Client: How can a minibinder grip a site where greasy side chains lie among charged ones, which are costly to strip of water? My target is the small ribosomal subunit protein bS6 from Myxococcia.

Target: MSEALGKLREYETIVVLLPDVGDDVAQGAIDRVREVLAKKEAELLREERWGKRKLAFEVKKQNRGNYVLFHYVGLVGVVEELERTLRNMEVVIRFLTTVHGEVKDIQARRAEVEKLERERAAHRAKAEAERREREERESARGHDDDRRGRGDDDGDDEDDLRGAASGA

Starting binder: GEIKTKRIQVRDPETGEWVPVTLEINLDELDEDGFPVVTVKVENADFDFIVMLIKRASRYIPVL

Folding the sequences together gives this model.
Amino acid sequence: MSEALGKLREYETIVVLLPDVGDDVAQGAIDRVREVLAKKEAELLREERWGKRKLAFEVKKQNRGNYVLFHYVGLVGVVEELERTLRNMEVVIRFLTTVHGEVKDIQARRAEVEKLERERAAHRAKAEAERREREERESARGHDDDRRGRGDDDGDDEDDLRGAASGA
Amino acid sequence: GEIKTKRIQVRDPETGEWVPVTLEINLDELDEDGFPVVTVKVENADFDFIVMLIKRASRYIPVL
């Protein structure tokens, strides 16, 4: 904790995988990321699979990608090693890392993240219920609606079962 | 409404440099996913990808 550059910092790395690889290949990439984080003694707070989403522009002849978010706390060097590993993985078409600040108490930060996740889950459940109720009222004249339950997360996203588990 | 400003740094994977990015977070206005609207101010050209990723990743920022 007291190394020359030894402050703990909070990072998020978003990894975009080829959209049409099998689940085993995708899981292999995720496992490799977890291995790198463990080797660097980083604390993984969350892992979220956002699913297939449109890219803002074409990357490696793909207009969609399979997104995974890794949220972790680590020391200097963790991001460099992780990104070096990601660059060498053919299944990874893009990645982006952000740093959000220093973490002085990992357990306090973990508890705060868990609280945010609970609040986000409650908010999403409420928004889904309100959307379904609105759709039922709009279709009441038709007496039939076989398209309920789908999130309306804008037109170029699909609703992943575990997309943004929390977020802004 | 309350607007909160947050600076974060985004890593340029080509150079290894950290690029400052400023977020303006409107705590009273929600986007389609139920999170505060975030305006992103960046200095480089890969703006749309960064904005999309930061909006998904910034769920911790409104707490700070």
């Amino acid at each position: 904790m007291s190394e020359a550059l030894g402050k703990l910092r909070e990072y998020e790395t978003i990894v975009v995988l080829l959209p049409d690889v099998g689940d085993d290949v995708a899981q292999g990439a995720i496992d490799r990321v977890r291995e790198v984080l463990a080797k660097k003694e980083a604390e993984l707070l969350r892992e979220e699979r956002w699913g297939k989403r449109k890219l803002a522009f074409e990357v490696k002849k793909q207009n969609r990608g399979n997104y995974v978010l890794f949220h972790y706390v680590g020391l200097v060097g963790v991001v460099e090693e992780l990104e070096r590993t990601l660059r060498n993985m053919e299944v990874v078409i893009r990645f982006l890392t952000t740093v959000h600040g220093e973490v002085k108490d990992i357990q306090a930060r973990r508890a705060e993240v868990e609280k945010l996740e609970r609040e986000r889950a409650a908010h999403r459940a409420k928004a889904e219920a309100e959307r379904r109720e609105r759709e039922e009222r709009e279709s009441a004249r038709g007496h039939d609606d076989d398209r309920r339950g789908r999130g309306d997360d804008d037109g170029d996203d699909e609703d992943d079962l575990r997309g943004a588990a929390s977020g802004a | 409404g309350e607007i909160k400003t947050k600076r974060i740094q985004v890593r340029d994977p080509e150079t290894g440099e950290w690029v400052p990015v400023t977020l303006e977070i409107n705590l009273d206005e929600l986007d389609e996913d139920g999170f505060p609207v975030v305006t992103v101010k960046v200095e480089n050209a890969d703006f749309d990808f960064i904005v999309m990723l930061i909006k998904r990743a910034s769920r911790y920022i409104p707490v700070l």

Consultant: Here it pairs a strand with the target's T97 and V99 and lays a helix across the sheet. All structures and outcomes we discuss are model predictions, untested by experiment.

Client: Binder F49 rests on the target's F57 and R94, and binder A57 on its I14. With F49→E and A57→M, would binding get stronger?

Consultant: Yes, it is predicted to, and both carry forward. In a shifted pose, E49 forms a salt bridge with target R94, while M57 reaches target E12, I14, L69 and T98. Methionine may fill space that alanine leaves empty, but this step cannot divide the credit.

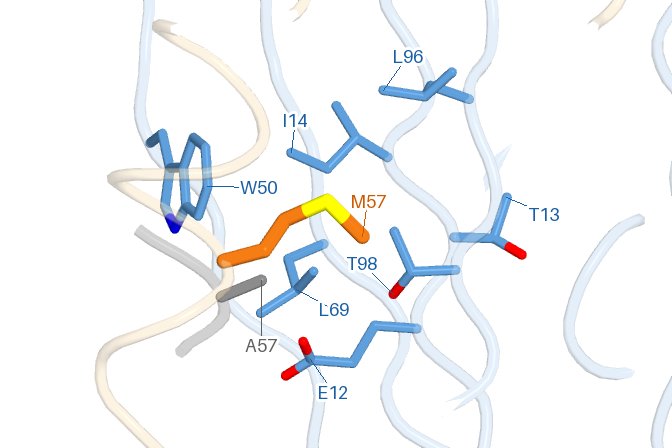
A57→M beside target E12, I14, L69 and T98, with the old side chain gray, the new one orange and target residues blue. Here and below, any dashes link polar atoms that lie close in one sampled model; the text counts only contacts that most of the models share.

Client: Binder E49 has that salt bridge, and binder R56 lies on the target's W50, near its positive R53. Say whether E49→K with R56→V raises binding.

Consultant: It doesn't; predicted binding is flat, so neither stays. The pose moves, K49 has no lasting contact and V56 only grazes target Y67. Relief from charge repulsion might offset the lost bridge.

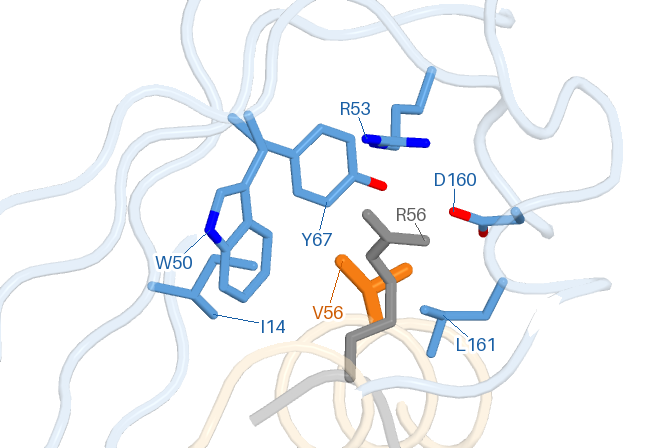
R56→V with target W50, R53 and Y67.

Client: Binder M52, in the helix, just brushes the target's K54 and Y67. Is the M52→P variant a poorer binder than the best design so far?

Consultant: No, it is predicted to be far better, and we keep it. Proline makes no stable target contact, but the pose shifts and binder E32 gains a backbone hydrogen bond to target H123. Proline restricts the backbone, so it may help by repositioning the helix.

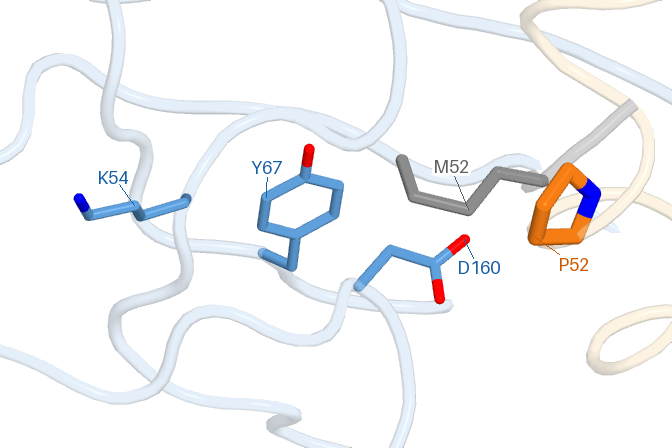
M52→P near target K54 and Y67.

Client: Binder R56 still lies on target W50, now near both target R53 and R120. Does R56→I enhance binding?

Consultant: No, modelled binding is about the same, so arginine stays. Isoleucine touches target W50 and L161, suggesting that a nonpolar group can stand in for arginine's long stem.

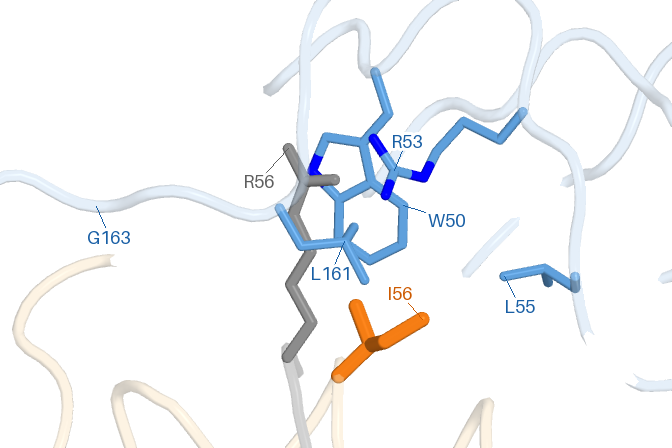
R56→I with target W50, R53 and L161.

Client: Binder E49 now leans on target F57. Binder Y60 touches target R46, H71, V113 and L116, and hydrogen-bonds to E117 and through backbone to R109. Would E49→I with Y60→V strengthen binding?

Consultant: No, the prediction is far weaker. The pose changes, I49 has no persistent partner, and V60 sits on target I14 and Y67. Losing tyrosine's reach and hydroxyl is a plausible cause, though neither substitution is isolated.

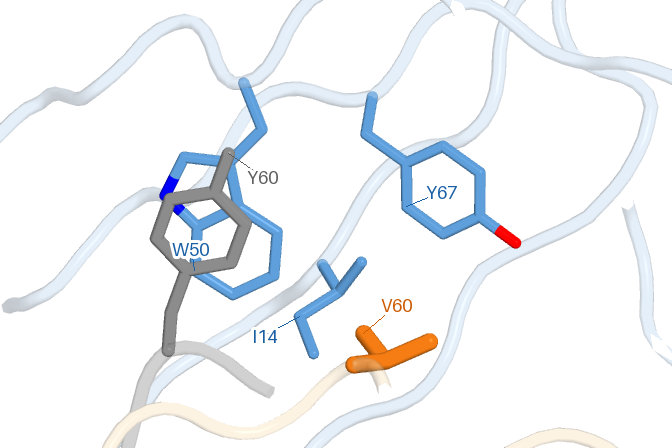
Y60→V with target I14, W50 and Y67, the old binder overlaid on the new pose.

Client: Binder P13 touches target F95 and makes a backbone hydrogen bond to R87, while binder R56 covers target W50. Say whether P13→L with R56→E raises binding.

Consultant: It doesn't; it lowers predicted binding. L13 keeps those contacts and adds target E83, but in the shifted pose E56 only skims target Y67. An acid near the target's arginines sounds attractive, yet no salt bridge appears, and leaving W50 may cost something.

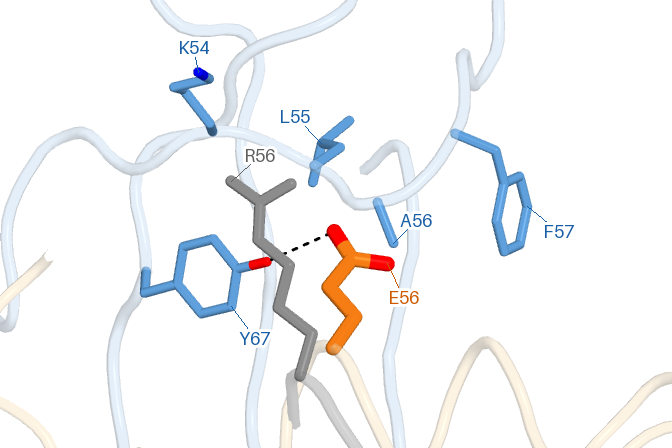
R56→E with target K54, F57 and Y67, the old binder overlaid on the new pose.

Client: Binder E49 touches target F57, and binder M57 nestles among target E12, T13, I14, W50, L69, L96 and T98. Is E49→I with M57→S a poorer binder?

Consultant: Yes, poorer by prediction. The binder docks differently, with I49 on target I14 and L96, and S57 without a regular contact. Serine is probably too small and polar for that patch, though it isn't the only change.

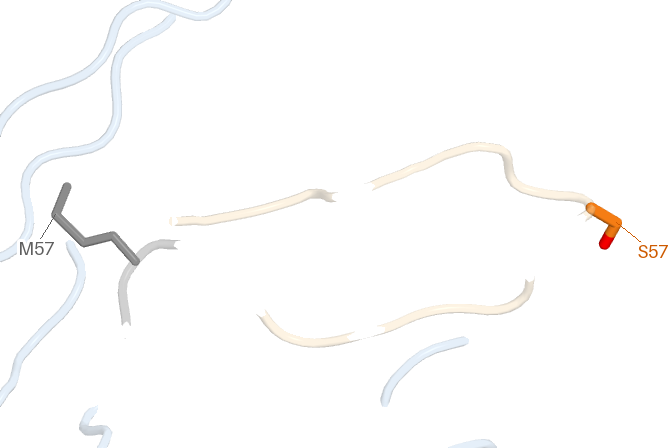
M57→S, the old binder overlaid on the new pose, with no target residue close enough to draw.

Client: Starting from that same nestled methionine, does binder M57→L enhance binding?

Consultant: No, it reduces computed binding. Leucine retains only target E12, I14 and T98. Being greasy seems insufficient; methionine's longer, flexible chain probably fits better.

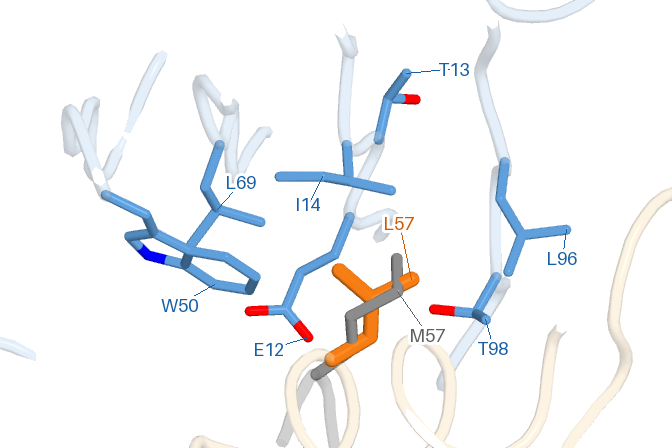
M57→L among target E12, I14, W50, L69 and T98.

Client: Binder F35 rests on target R120, and binder E49 on target F57. Would F35→Y with E49→D make binding stronger?

Consultant: No, it is expected to weaken. Both contacts survive, and Y35 adds a hydrogen bond to target R124, while binder E32 loses its bond to target H123. These contacts don't clearly explain the decline.

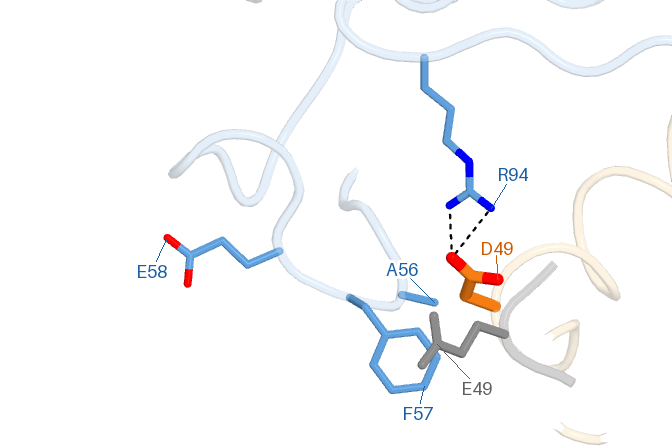
E49→D near target F57 and R94.

Client: Back to binder R56, on target W50 and near the target's arginines. Say whether R56→Q raises binding.

Consultant: It doesn't; the modelled binding drops. Glutamine still touches target W50, though the binder's E32 bond to target H123 disappears. Isoleucine also lost that bond and held level, so perhaps this spot prefers nonpolar surface to an amide.

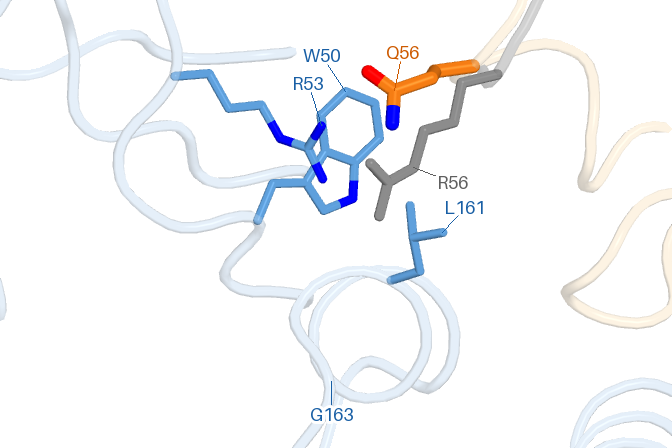
R56→Q with target W50 and R53.

Client: Binder P62, late in the helix, has no consistent target contact. Is the P62→A variant a poorer binder?

Consultant: No, it is a better predicted binder and becomes the best design so far. Alanine makes no lasting contact either, but binder L64 now settles on target R109 and L116. Alanine may let the helix end more regularly. The binder's bonds to target H123 vanish, so they appear dispensable.

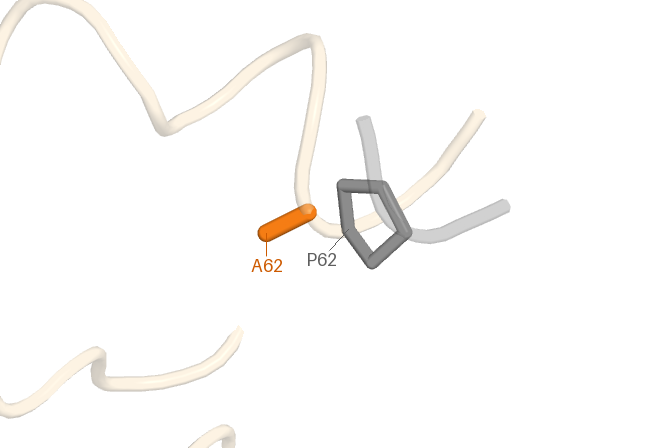
P62→A, with no target residue close enough to draw.

Client: Binder E49 still leans on target F57. Does E49→L enhance binding?

Consultant: No, it reduces binding in the prediction. Leucine touches target R162 instead, and binder L53 loses target Y67. Disturbed packing along the helix may be responsible.

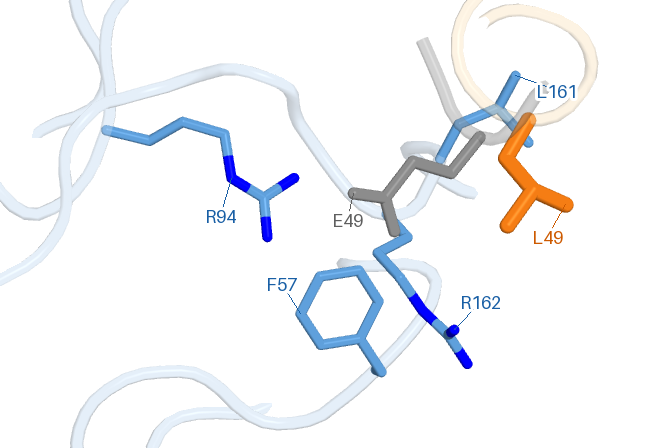
E49→L near target F57, R94 and R162.

Client: Binder R56 covers target W50, and binder M57 touches target E12, I14, W50, L69 and L96. Would R56→M with M57→S give stronger binding?

Consultant: No, much weaker binding is predicted. M56 spreads over target W50, R53 and Y67, but S57 holds only I14. A neighbouring methionine apparently cannot replace the one at binder position 57.

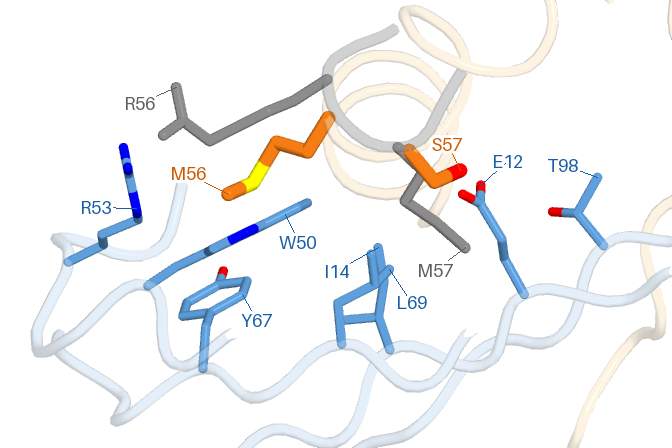
R56→M and M57→S with target I14, W50, R53 and Y67.

Client: With binder M57 in that same patch, say whether M57→A alone raises binding.

Consultant: It doesn't; computed binding falls sharply. Alanine reaches only target I14 and W50. This reversal isolates methionine's contribution and suggests it supplied much of the first step's gain.

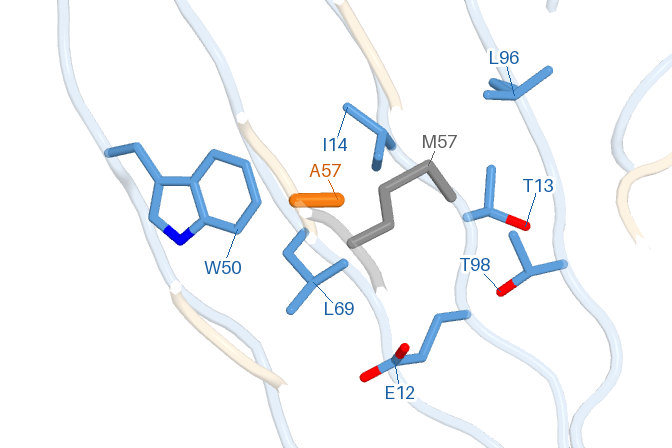
M57→A among target E12, I14, W50, L69 and L96.

Client: Binder Y60 touches target R46 and L116 and hydrogen-bonds to E117. Binder L64 lies against target R109, E112 and L116. Is Y60→H with L64→Q a poorer binder?

Consultant: Yes, far poorer, the model predicts. H60 still touches target L116 and hydrogen-bonds to R46 and E117, while Q64 makes only a hydrogen bond to target R109. Polar bonds seem not to repay the lost nonpolar packing, though either substitution could dominate.

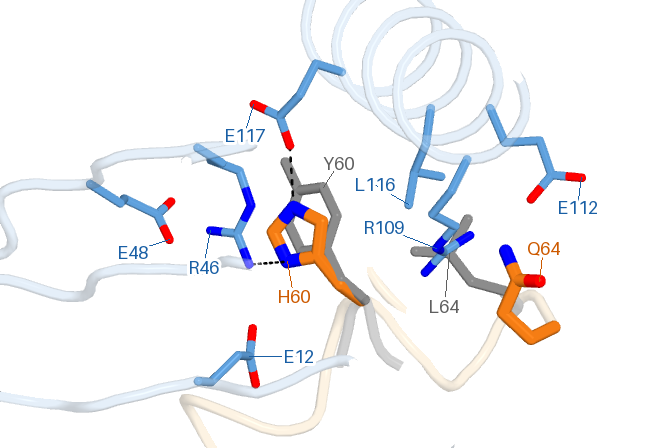
Y60→H and L64→Q with target R46, R109, L116 and E117.

Client: Binder G34, in a loop, has no stable contact, while binder M57 fills the patch around target I14. Does G34→S with M57→R enhance binding?

Consultant: No, predicted binding is greatly reduced, and the model finds no reliable placement, so contacts can't be read. Burying a charge there could be costly, as could losing glycine's flexibility.

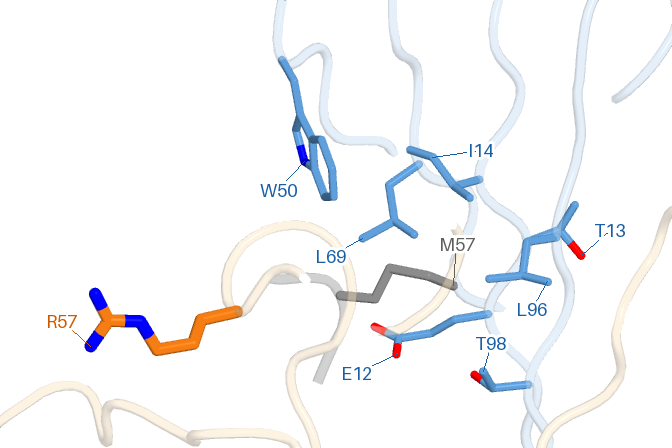
M57→R near target E12, I14, W50 and L69, the variant overlaid on the earlier design's pose.

Client: Binder I50 touches target L96, and binder L53 touches target I14, W50, Y67 and L96. With I50→L and L53→V, would binding get stronger?

Consultant: Yes, it is predicted to, and both are kept. L50 stays on target L96, V53 touches only target W50, and binder I61 gains target E10. The helix may seat more comfortably, but the contacts don't establish why, or which substitution helps.

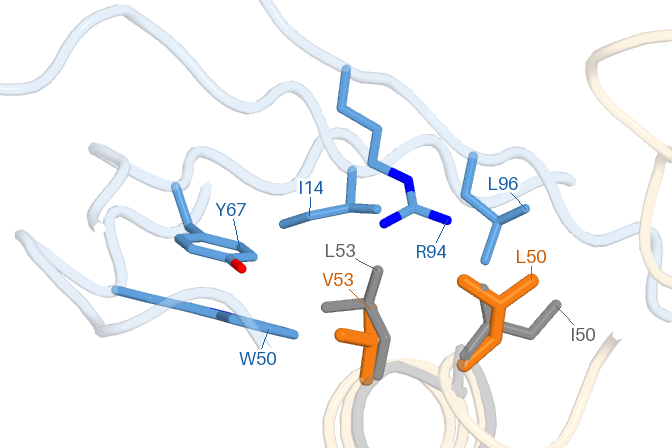
I50→L and L53→V with target I14, W50, Y67 and L96.

Client: Which design comes out best overall?

Consultant: That one, carrying F49→E, I50→L, M52→P, L53→V, A57→M and P62→A. It is predicted to bind far better than the start, with a confidently modelled interface.

Final binder: GEIKTKRIQVRDPETGEWVPVTLEINLDELDEDGFPVVTVKVENADFDELVPVIKRMSRYIAVL

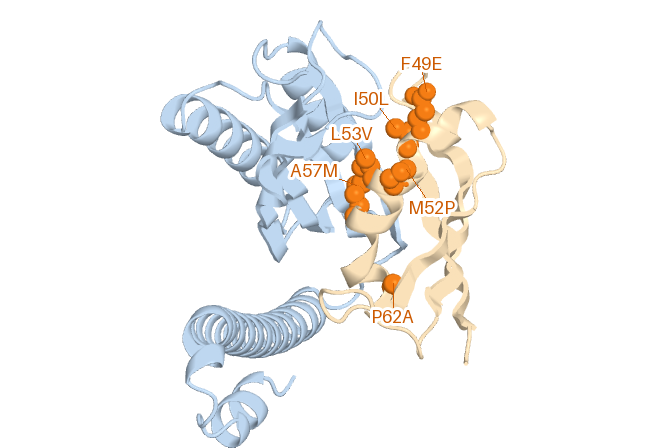
The final complex, target pale blue and binder pale orange, with side chains changed from the start as orange spheres.

Client: So what does this target want?

Consultant: The predictions favor a long, flexible, nonpolar side chain at binder position 57, with methionine fitting among target I14, W50 and L69. They favor keeping binder Y60 and L64 against the target helix around L116, although these were only changed in pairs. Binder Q9 and R11 supply strand pairing, R11 bridges to target E83, and binder W18 packs alongside; none of these was varied.

Along the binder helix, the predictions favor glutamate over leucine at 49, leucine at 50 together with valine at 53, and arginine or isoleucine at 56. Proline at 52 and alanine at 62 appear to help through shape. They argue against shorter or polar residues at 57, glutamine at 56, and trading nonpolar packing for hydrogen bonds at the helix's end.